# Side-chain changes in a minibinder against a Weissella universal stress protein

The target was a universal stress protein from Weissella: MATESMNYKNILAPVDGSDISKRIVEKASAVAVRNNTRLDLLYVIDTNSLSGLAGMSISGDVVYQLVQDAEEKLAEYKALASKEGVSDVDIHVRFGSPKTVIARDFPADHDTELIMLGKSGLNALERLLVGSVTAFVIQNATVDVLIVQ

The starting design was a 94-residue minibinder: SSKEESEALLSLIDSLEEAAKNGASPEELAAMVQDFLKKNPQLKNVFPFANPESSPDPEEEAAKLEAFLKAVDAVAFVLMIKTYALDFIKYKNQ

Structure prediction before any mutation:
């Protein structure tokens, strides 16, 4: 019986600075090391949250700071991935809807072959809930999705 | 080719920066990006928020874009576009 080989060339691991993000990066790093794959770490700045700031103009200074903050968090996760042995890891900042960026846009323009997402919350009740981004990606992604418990 | 795509994206960034310096609104800058995507359809996924037709619900995405453009200034819009473009160029030059 032929064994099916699962050799991903790249893995997308979206992160947001939460405790779950560290677990996702650790698991994604382990998969990347075992499969000798590129790891793409992605932070999506949700533009729907930005447009909810009615009555305030969002200046270039605000956008610059949002990008800097995202890059700082990503640099910490990149350092973690490198410490875990990943040799090919990059960080990415996007603006938009996390659902569509993660499920379609980033994978299409970076040729993603695996998306790794969390499911679990910080307590037992949250562990029974699938986040709206995770649910959307499962339903709409055209590539493999691995849920990190 | 990736070289031609990178040059087109850099030219777009330069045009947007110049237009913003000359007082273009975020709506005018978004229109420049949309026109660019019509001429470069292979790049449609690089700027999904500026091209709502790539969404499963184009009317909802157009409404979100309109609200977003009212909330940002021209410099903020250009920085967002630049973030997308430079990341894509970096990927294509690997």
């Amino acid at each position: 019986m032929a064994t099916e080989s699962m050799n991903y060339k790249n893995i997308l691991a979206p992160v947001d600075g939460s405790d779950i993000s560290k677990r996702i990066v650790e698991k994604a790093s382990a998969v990347a090391v075992r499969n000798n794959t590129r790891l793409d770490l992605l932070y999506v700045i949700d533009t729907n949250s930005l447009s909810g700031l009615a009555g305030m103009s969002i200046s270039g200074d605000v956008v610059y700071q949002l990008v800097q903050d995202a890059e700082e968090k990503l640099a910490e996760y990149k350092a973690l991935a490198s410490k875990e042995g990943v040799s090919d890891v990059d960080i990415h900042v996007r603006f938009g809807s996390p659902k569509t960026v993660i499920a379609r846009d980033f994978p299409a323009d970076h040729d993603t072959e695996l998306i790794m997402l969390g499911k679990s919350g910080l307590n037992a009740l949250e562990r029974l809930l699938v986040g709206s981004v995770t649910a959307f990606v499962i339903q709409n992604a055209t590539v493999d999705v691995l849920i990190v418990q | 080719s990736s070289k031609e795509e990178s040059e087109a994206l850099l030219s777009l960034i330069d045009s947007l920066e110049e237009a913003a310096k000359n007082g273009a609104s975020p709506e005018e800058l978004a229109a420049m990006v949309q026109d660019f995507l019509k001429k470069n359809p292979q790049l449609k996924n690089v700027f999904p928020f500026a091209n709502p037709e790539s969404s499963p619900d184009p009317e909802e995405e157009a409404a979100k874009l309109e609200a977003f453009l009212k909330a940002v200034d021209a410099v903020a819009f250009v920085l967002m576009i630049k973030t997308y473009a430079l990341d894509f160029i970096k990927y294509k030059n690997q």

The site centred on a target strand carrying His92, Val93, Arg94 and Phe95. On one side lay the target's loop residues Ile58 and Ser59, leading into a helix at Gly60 and Val63. On the other lay a polar target patch including Asp105, Asp109 and His110. The binder covered this surface mainly with helix 4, helped by the end of helix 3 and nearby loops.

None of these binders was made or assayed, and every structure and outcome is a computed prediction. Each trial made one change to the reference, meaning the best design up to that point.

## Trial 1: A76Y

Ala76, early in binder helix 4, rested against the target's Ser59 and Val63. With tyrosine there, the design scored far below the reference. No reliable bound arrangement emerged, probably because a space that suited a methyl group could not hold an aromatic ring.

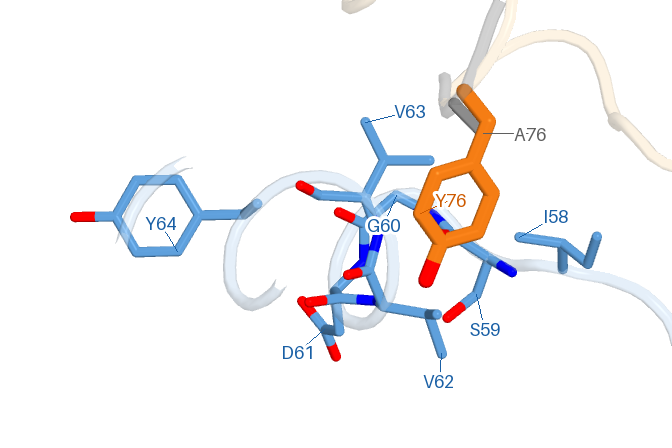
A76Y is laid onto the reference pose near target Ser59 and Val63, with the old side chain gray, the new one orange and target residues blue. Throughout, dashed lines are the polar contacts of just the one model drawn; the text goes by what most predictions agree on, which may be fewer bonds.

## Trial 2: N45T

Threonine replaced Asn45, a binder loop residue lying against the target's Ala108. The variant scored level with the reference and was not kept. Thr45 only grazed the target's Asp109, suggesting that the Ala108 contact had contributed little.

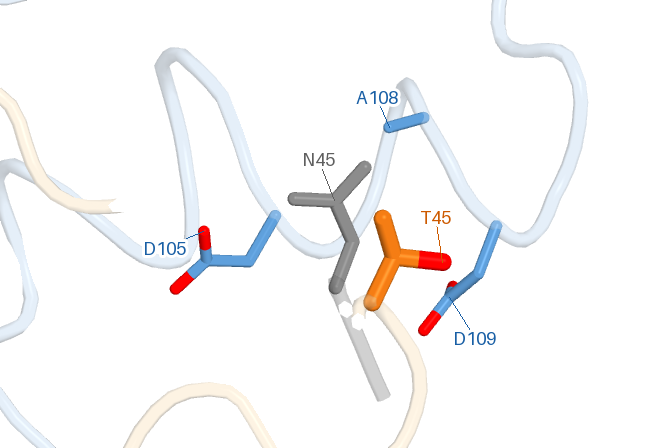
N45T is shown with target Asp105, Ala108 and Asp109.

## Trial 3: Y84F

Tyr84 in binder helix 4 touched the target's Arg94 and Phe95 and hydrogen-bonded to the Phe95 backbone. Phenylalanine, which lacks the hydroxyl, scored about the same, so tyrosine stayed. Phe84 retained only the Arg94 contact. A hydrogen bond to the target replaces bonds to water, so its net value can be small, as it apparently was here.

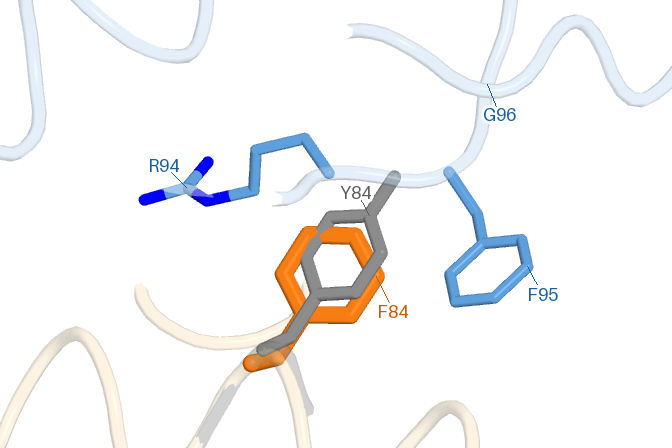
Y84F appears beside target Arg94, Phe95 and Gly96.

## Trial 4: N45R

The binder's Asn45, next to target Ala108, became a long, positively charged arginine. This scored neither above nor below the reference, which was retained. Arg45 still touched Ala108 and added a hydrogen bond to its backbone. The cost of ordering a flexible side chain may have cancelled any benefit.

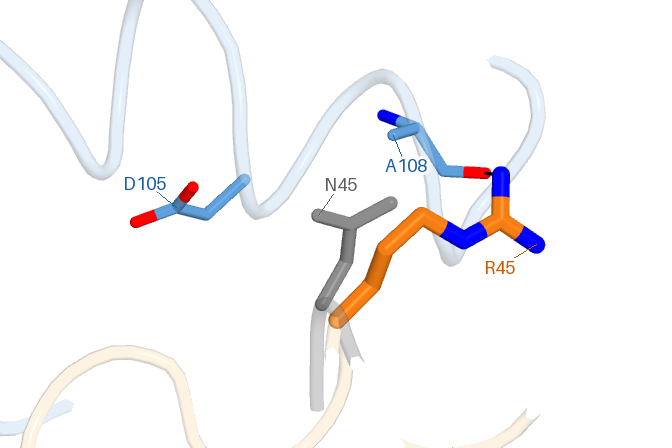
N45R is drawn with target Asp105 and Ala108.

## Trial 5: M80R

Met80 in binder helix 4 lay against the target's Phe95. Changing it to arginine left the design scoring far below the reference, and the complex could not be modelled with confidence. Both side chains are long, but arginine likely brought a charge into a nonpolar contact with nothing to compensate it.

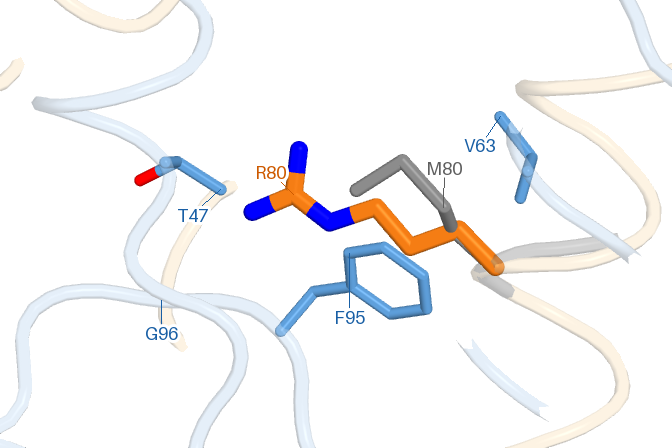
M80R is shown among target Thr47, Val63 and Phe95.

## Trial 6: D87S

Asp87 in binder helix 4 hydrogen-bonded to the target's His92 and His110 and formed a salt bridge with its Arg94. The serine variant scored far below the reference and had no dependable placement on the target. Serine is shorter and uncharged, so it presumably could not hold this network together as a carboxylate did.

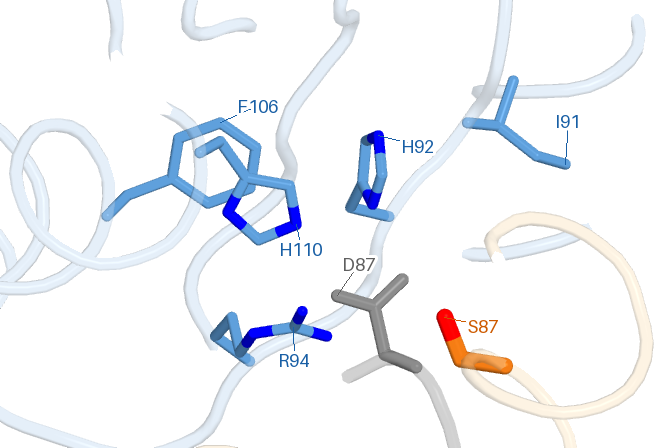
D87S appears with target His92, Arg94 and His110.

## Trial 7: P56Q

Glutamine replaced Pro56, a binder loop residue resting on the target's Arg104. The two designs scored alike, and proline remained. Gln56 just brushed Arg104, while the backbone of binder Asp73 gained a hydrogen bond to target Ser57. The proline ring therefore seemed dispensable.

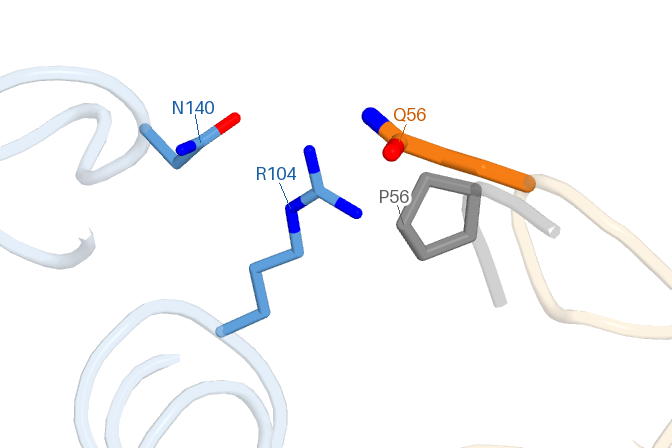
P56Q is drawn near target Arg104 and Asn140.

## Trial 8: A76E

The binder's Ala76, in contact with target Ser59 and Val63, was changed to glutamate. The result scored far below the reference, and its position on the target was uncertain. Glutamate and tyrosine differ in chemistry but are both much larger than alanine, which points to crowding as the shared cause. Burying a charge may have added to it.

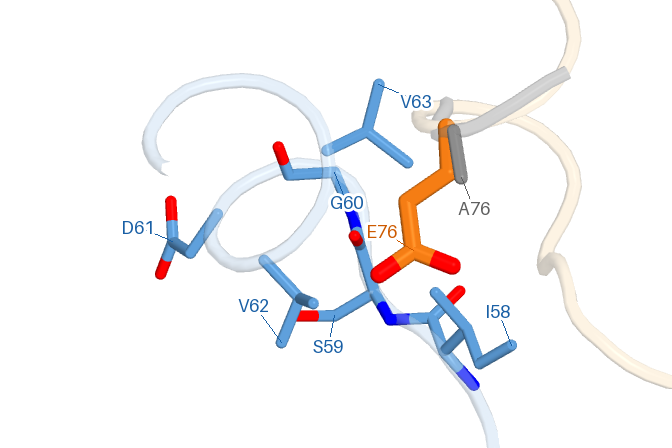
A76E is overlaid on the reference pose beside target Ser59, Gly60 and Val63.

## Trial 9: V72K

Val72, in the loop joining binder helices 3 and 4, nestled against the target's Ile58. Lysine at this position scored far below the reference and gave no trustworthy model of the complex. A long, charged side chain was probably a poor substitute in a compact hydrophobic contact.

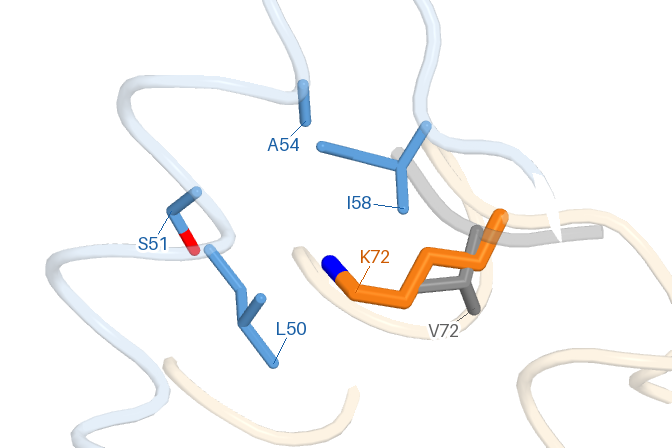
V72K is shown with target Leu50, Ser51 and Ile58.

## Trial 10: F88I

Phe88 in binder helix 4 leaned on the target's Asp109. With isoleucine in its place, the design scored far above the reference and became the new one. Ile88 also touched Asp109, while binder Asn45 lost its contact with target Ala108. These contacts do not explain so large a gain, although a smaller side chain may have fitted more easily here.

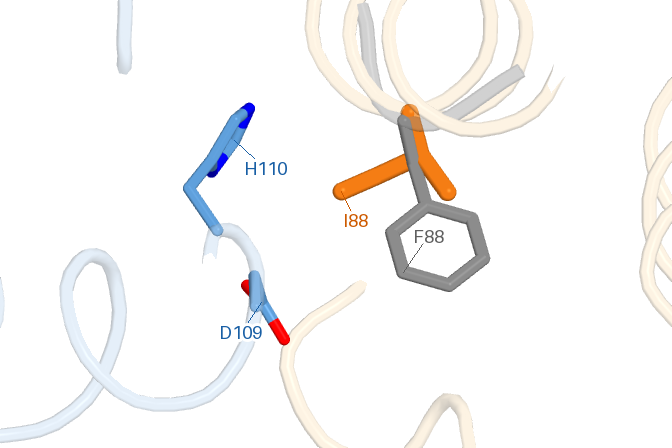
F88I appears next to target Asp109 and His110.

## Trial 11: N45T

In the reference now carrying Ile88, binder Asn45 only skimmed the target's Asp105 and Asp109. Threonine scored on a par with it and was not adopted. Thr45 kept a faint contact with Asp109, so one marginal interaction had apparently replaced another.

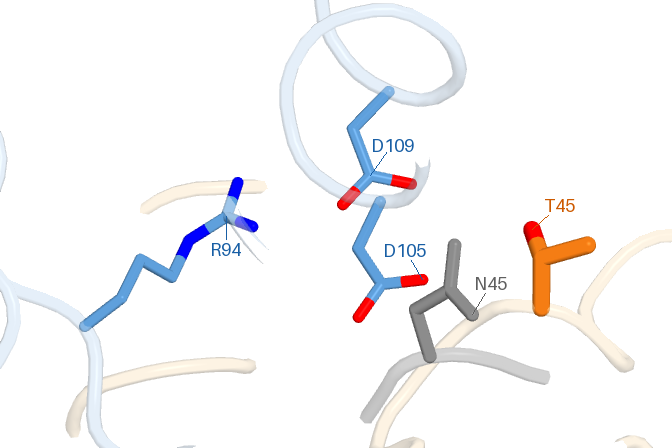
N45T is drawn with target Arg94, Asp105 and Asp109.

## Trial 12: V75E

Val75, near the start of binder helix 4, touched the target's Gly60. The change to glutamate scored above the reference and was carried forward. Glu75 still met Gly60. Elsewhere, the backbone of binder Asn45 gained a hydrogen bond to target Arg94, and binder Phe47 settled against target Thr47 and Phe95.

Glutamate favors helices more than valine does, and its negative charge suits a helix's amino end. The benefit may thus have come from a steadier helix or from the added loop contacts.

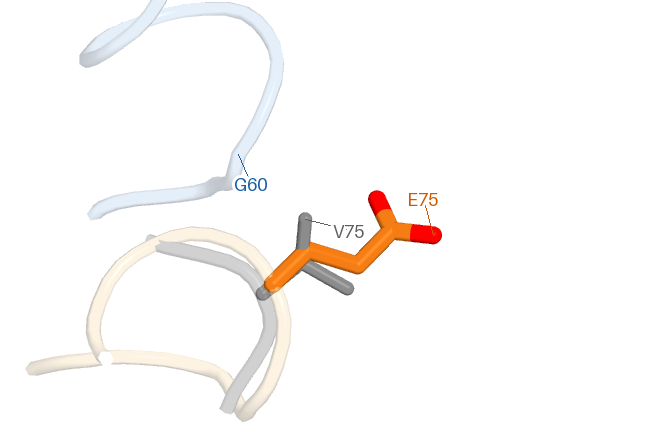
V75E is shown beside target Gly60.

## Trial 13: N45T

With Glu75 and Ile88 in place, binder Asn45 lay against the target's Asp105 and hydrogen-bonded through its own backbone to target Arg94. Here threonine scored below the reference.

Thr45 lost that bond and only brushed target Asp105, Ala108 and Asp109. The binder's Phe47 and Leu79 lost contacts, while its Pro48 and Phe68 gained some. Branched threonine may have disturbed a loop arrangement absent from the earlier references, which would explain why the same change had been neutral in them.

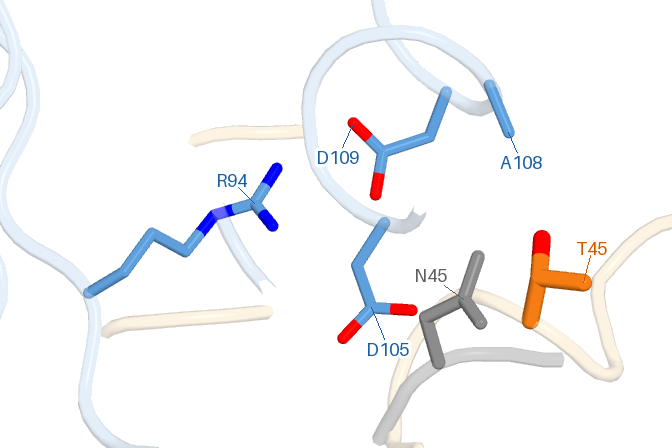
N45T appears among target Arg94, Asp105, Ala108 and Asp109.

## Trial 14: V72M

Methionine replaced binder Val72, the loop residue against target Ile58. The variant scored below the reference. Met72 still touched Ile58, and binder Phe68 gained contacts with target Thr47, Leu50 and Ile58. However, binder Asn45 let go of target Arg94 and Asp105, and binder Phe47 left Thr47. Together with the lysine result, this suggests that extra length was unwelcome at position 72, especially with a charge.

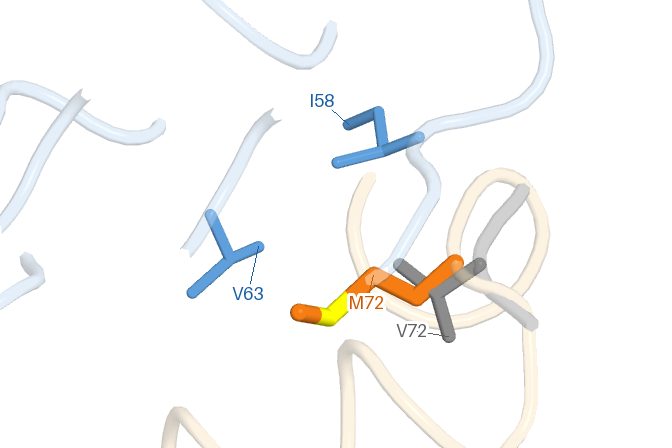
V72M is drawn with target Ile58 and Val63.

## Trial 15: D73H

Asp73, in the binder loop before helix 4, touched target Ser59, shared a backbone-to-backbone hydrogen bond with target Ile58 and bonded through its side chain to the backbone of target Gly60. Histidine there scored far below the reference.

His73 kept the Ile58 bond and touched target Ser57, Ile58 and Ser59, but the Gly60 bond disappeared. The binder's Asn45 and Phe47 also lost contacts, while its Pro48 and Phe68 gained some. Aspartate readily accepts hydrogen bonds from exposed amides at the start of a helix, so the change probably removed a cap from the target's helix.

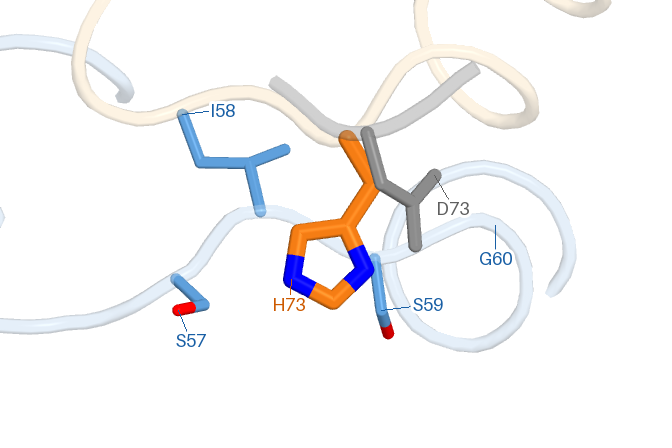
D73H is shown alongside target Ser57, Ile58, Ser59 and Gly60.

## Trial 16: Y84N

By this stage, Tyr84 in binder helix 4 lay only against the target's Arg94. The asparagine variant scored above the reference and replaced it.

Asn84 touched target Arg94 and Phe95 and hydrogen-bonded to the Phe95 backbone. In the binder, Phe49 took over from Phe47 against target Thr47 and Phe95, and Asn45 traded its Arg94 bond for contact with target Arg104. Since Y84F had lost a similar Phe95 bond without penalty, that bond alone is a doubtful explanation. The smaller side chain and the rearranged loop may also have helped.

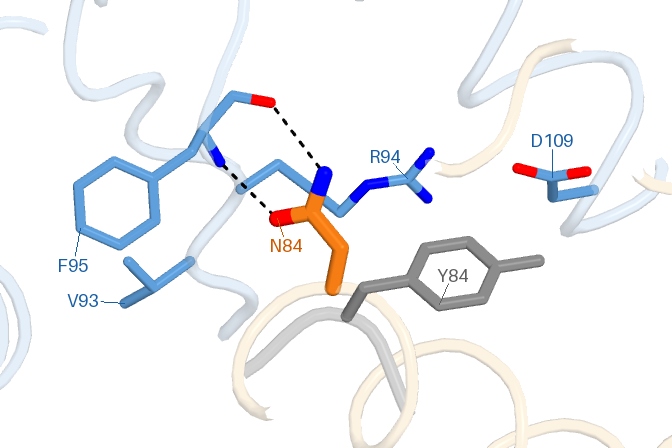
Y84N appears with target Val93, Arg94, Phe95 and Asp109.

## Trial 17: V46L

Val46, in a binder loop, made only glancing contact with the target's Arg94 and Asp109. Leucine scored about even with the reference, so valine stayed. Leu46 engaged the same residues just as lightly, and binder Met80 gained a contact with target Thr47. Position 46 was probably too peripheral for an extra carbon to matter.

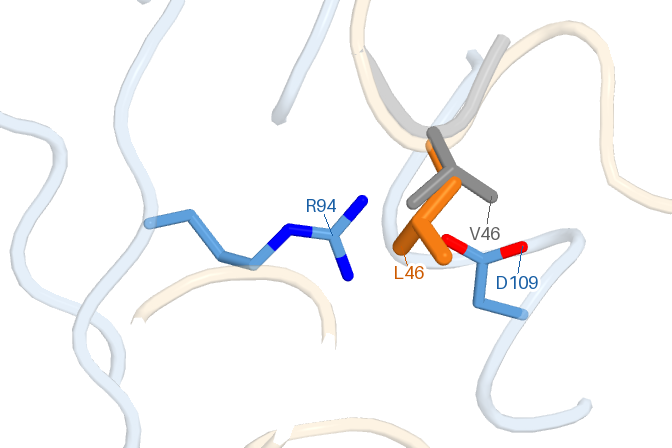
V46L is drawn near target Arg94 and Asp109.

## The final design

The best design combined F88I, V75E and Y84N. It scored far above the starting design, and its interface was predicted with confidence.

Its sequence was: SSKEESEALLSLIDSLEEAAKNGASPEELAAMVQDFLKKNPQLKNVFPFANPESSPDPEEEAAKLEAFLKAVDAEAFVLMIKTNALDIIKYKNQ

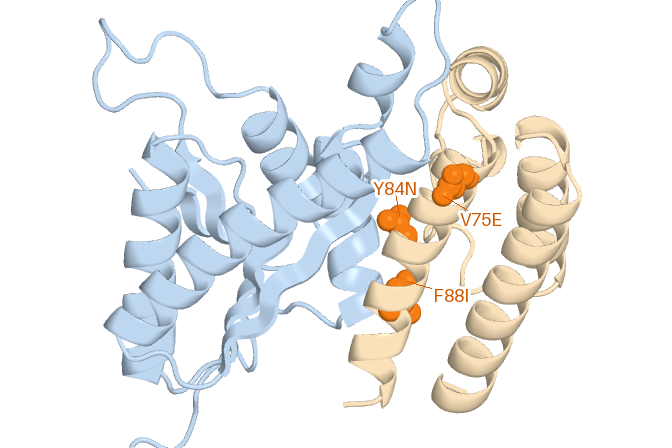
The whole final complex shows the target in pale blue, the binder in pale orange and the side chains that differ from the start as orange spheres.

## What this target wants from a binder

The predictions favored an interface carried by binder helix 4 and the loop before it. They called for aspartate at binder position 73, facing the target's Gly60 backbone, and at 87, among the target's His92, Arg94 and His110. They also preferred closely fitting nonpolar residues: compact Val72 against target Ile58, tiny Ala76 against target Ser59 and Val63, and Met80 against target Phe95.

Around that core, predicted binding was best with isoleucine in place of phenylalanine at binder position 88, glutamate at 75 and a small, polar asparagine at 84. The binder's loop positions 46 and 56 tolerated the changes tried, while the tolerance of position 45 depended on the rest of the design.

The predictions argued against longer side chains at binder position 72, bulk at 76, a positive charge at 80 and giving up either Asp73 or Asp87. They also disfavored threonine at 45 when that residue's backbone was engaged with the target's Arg94.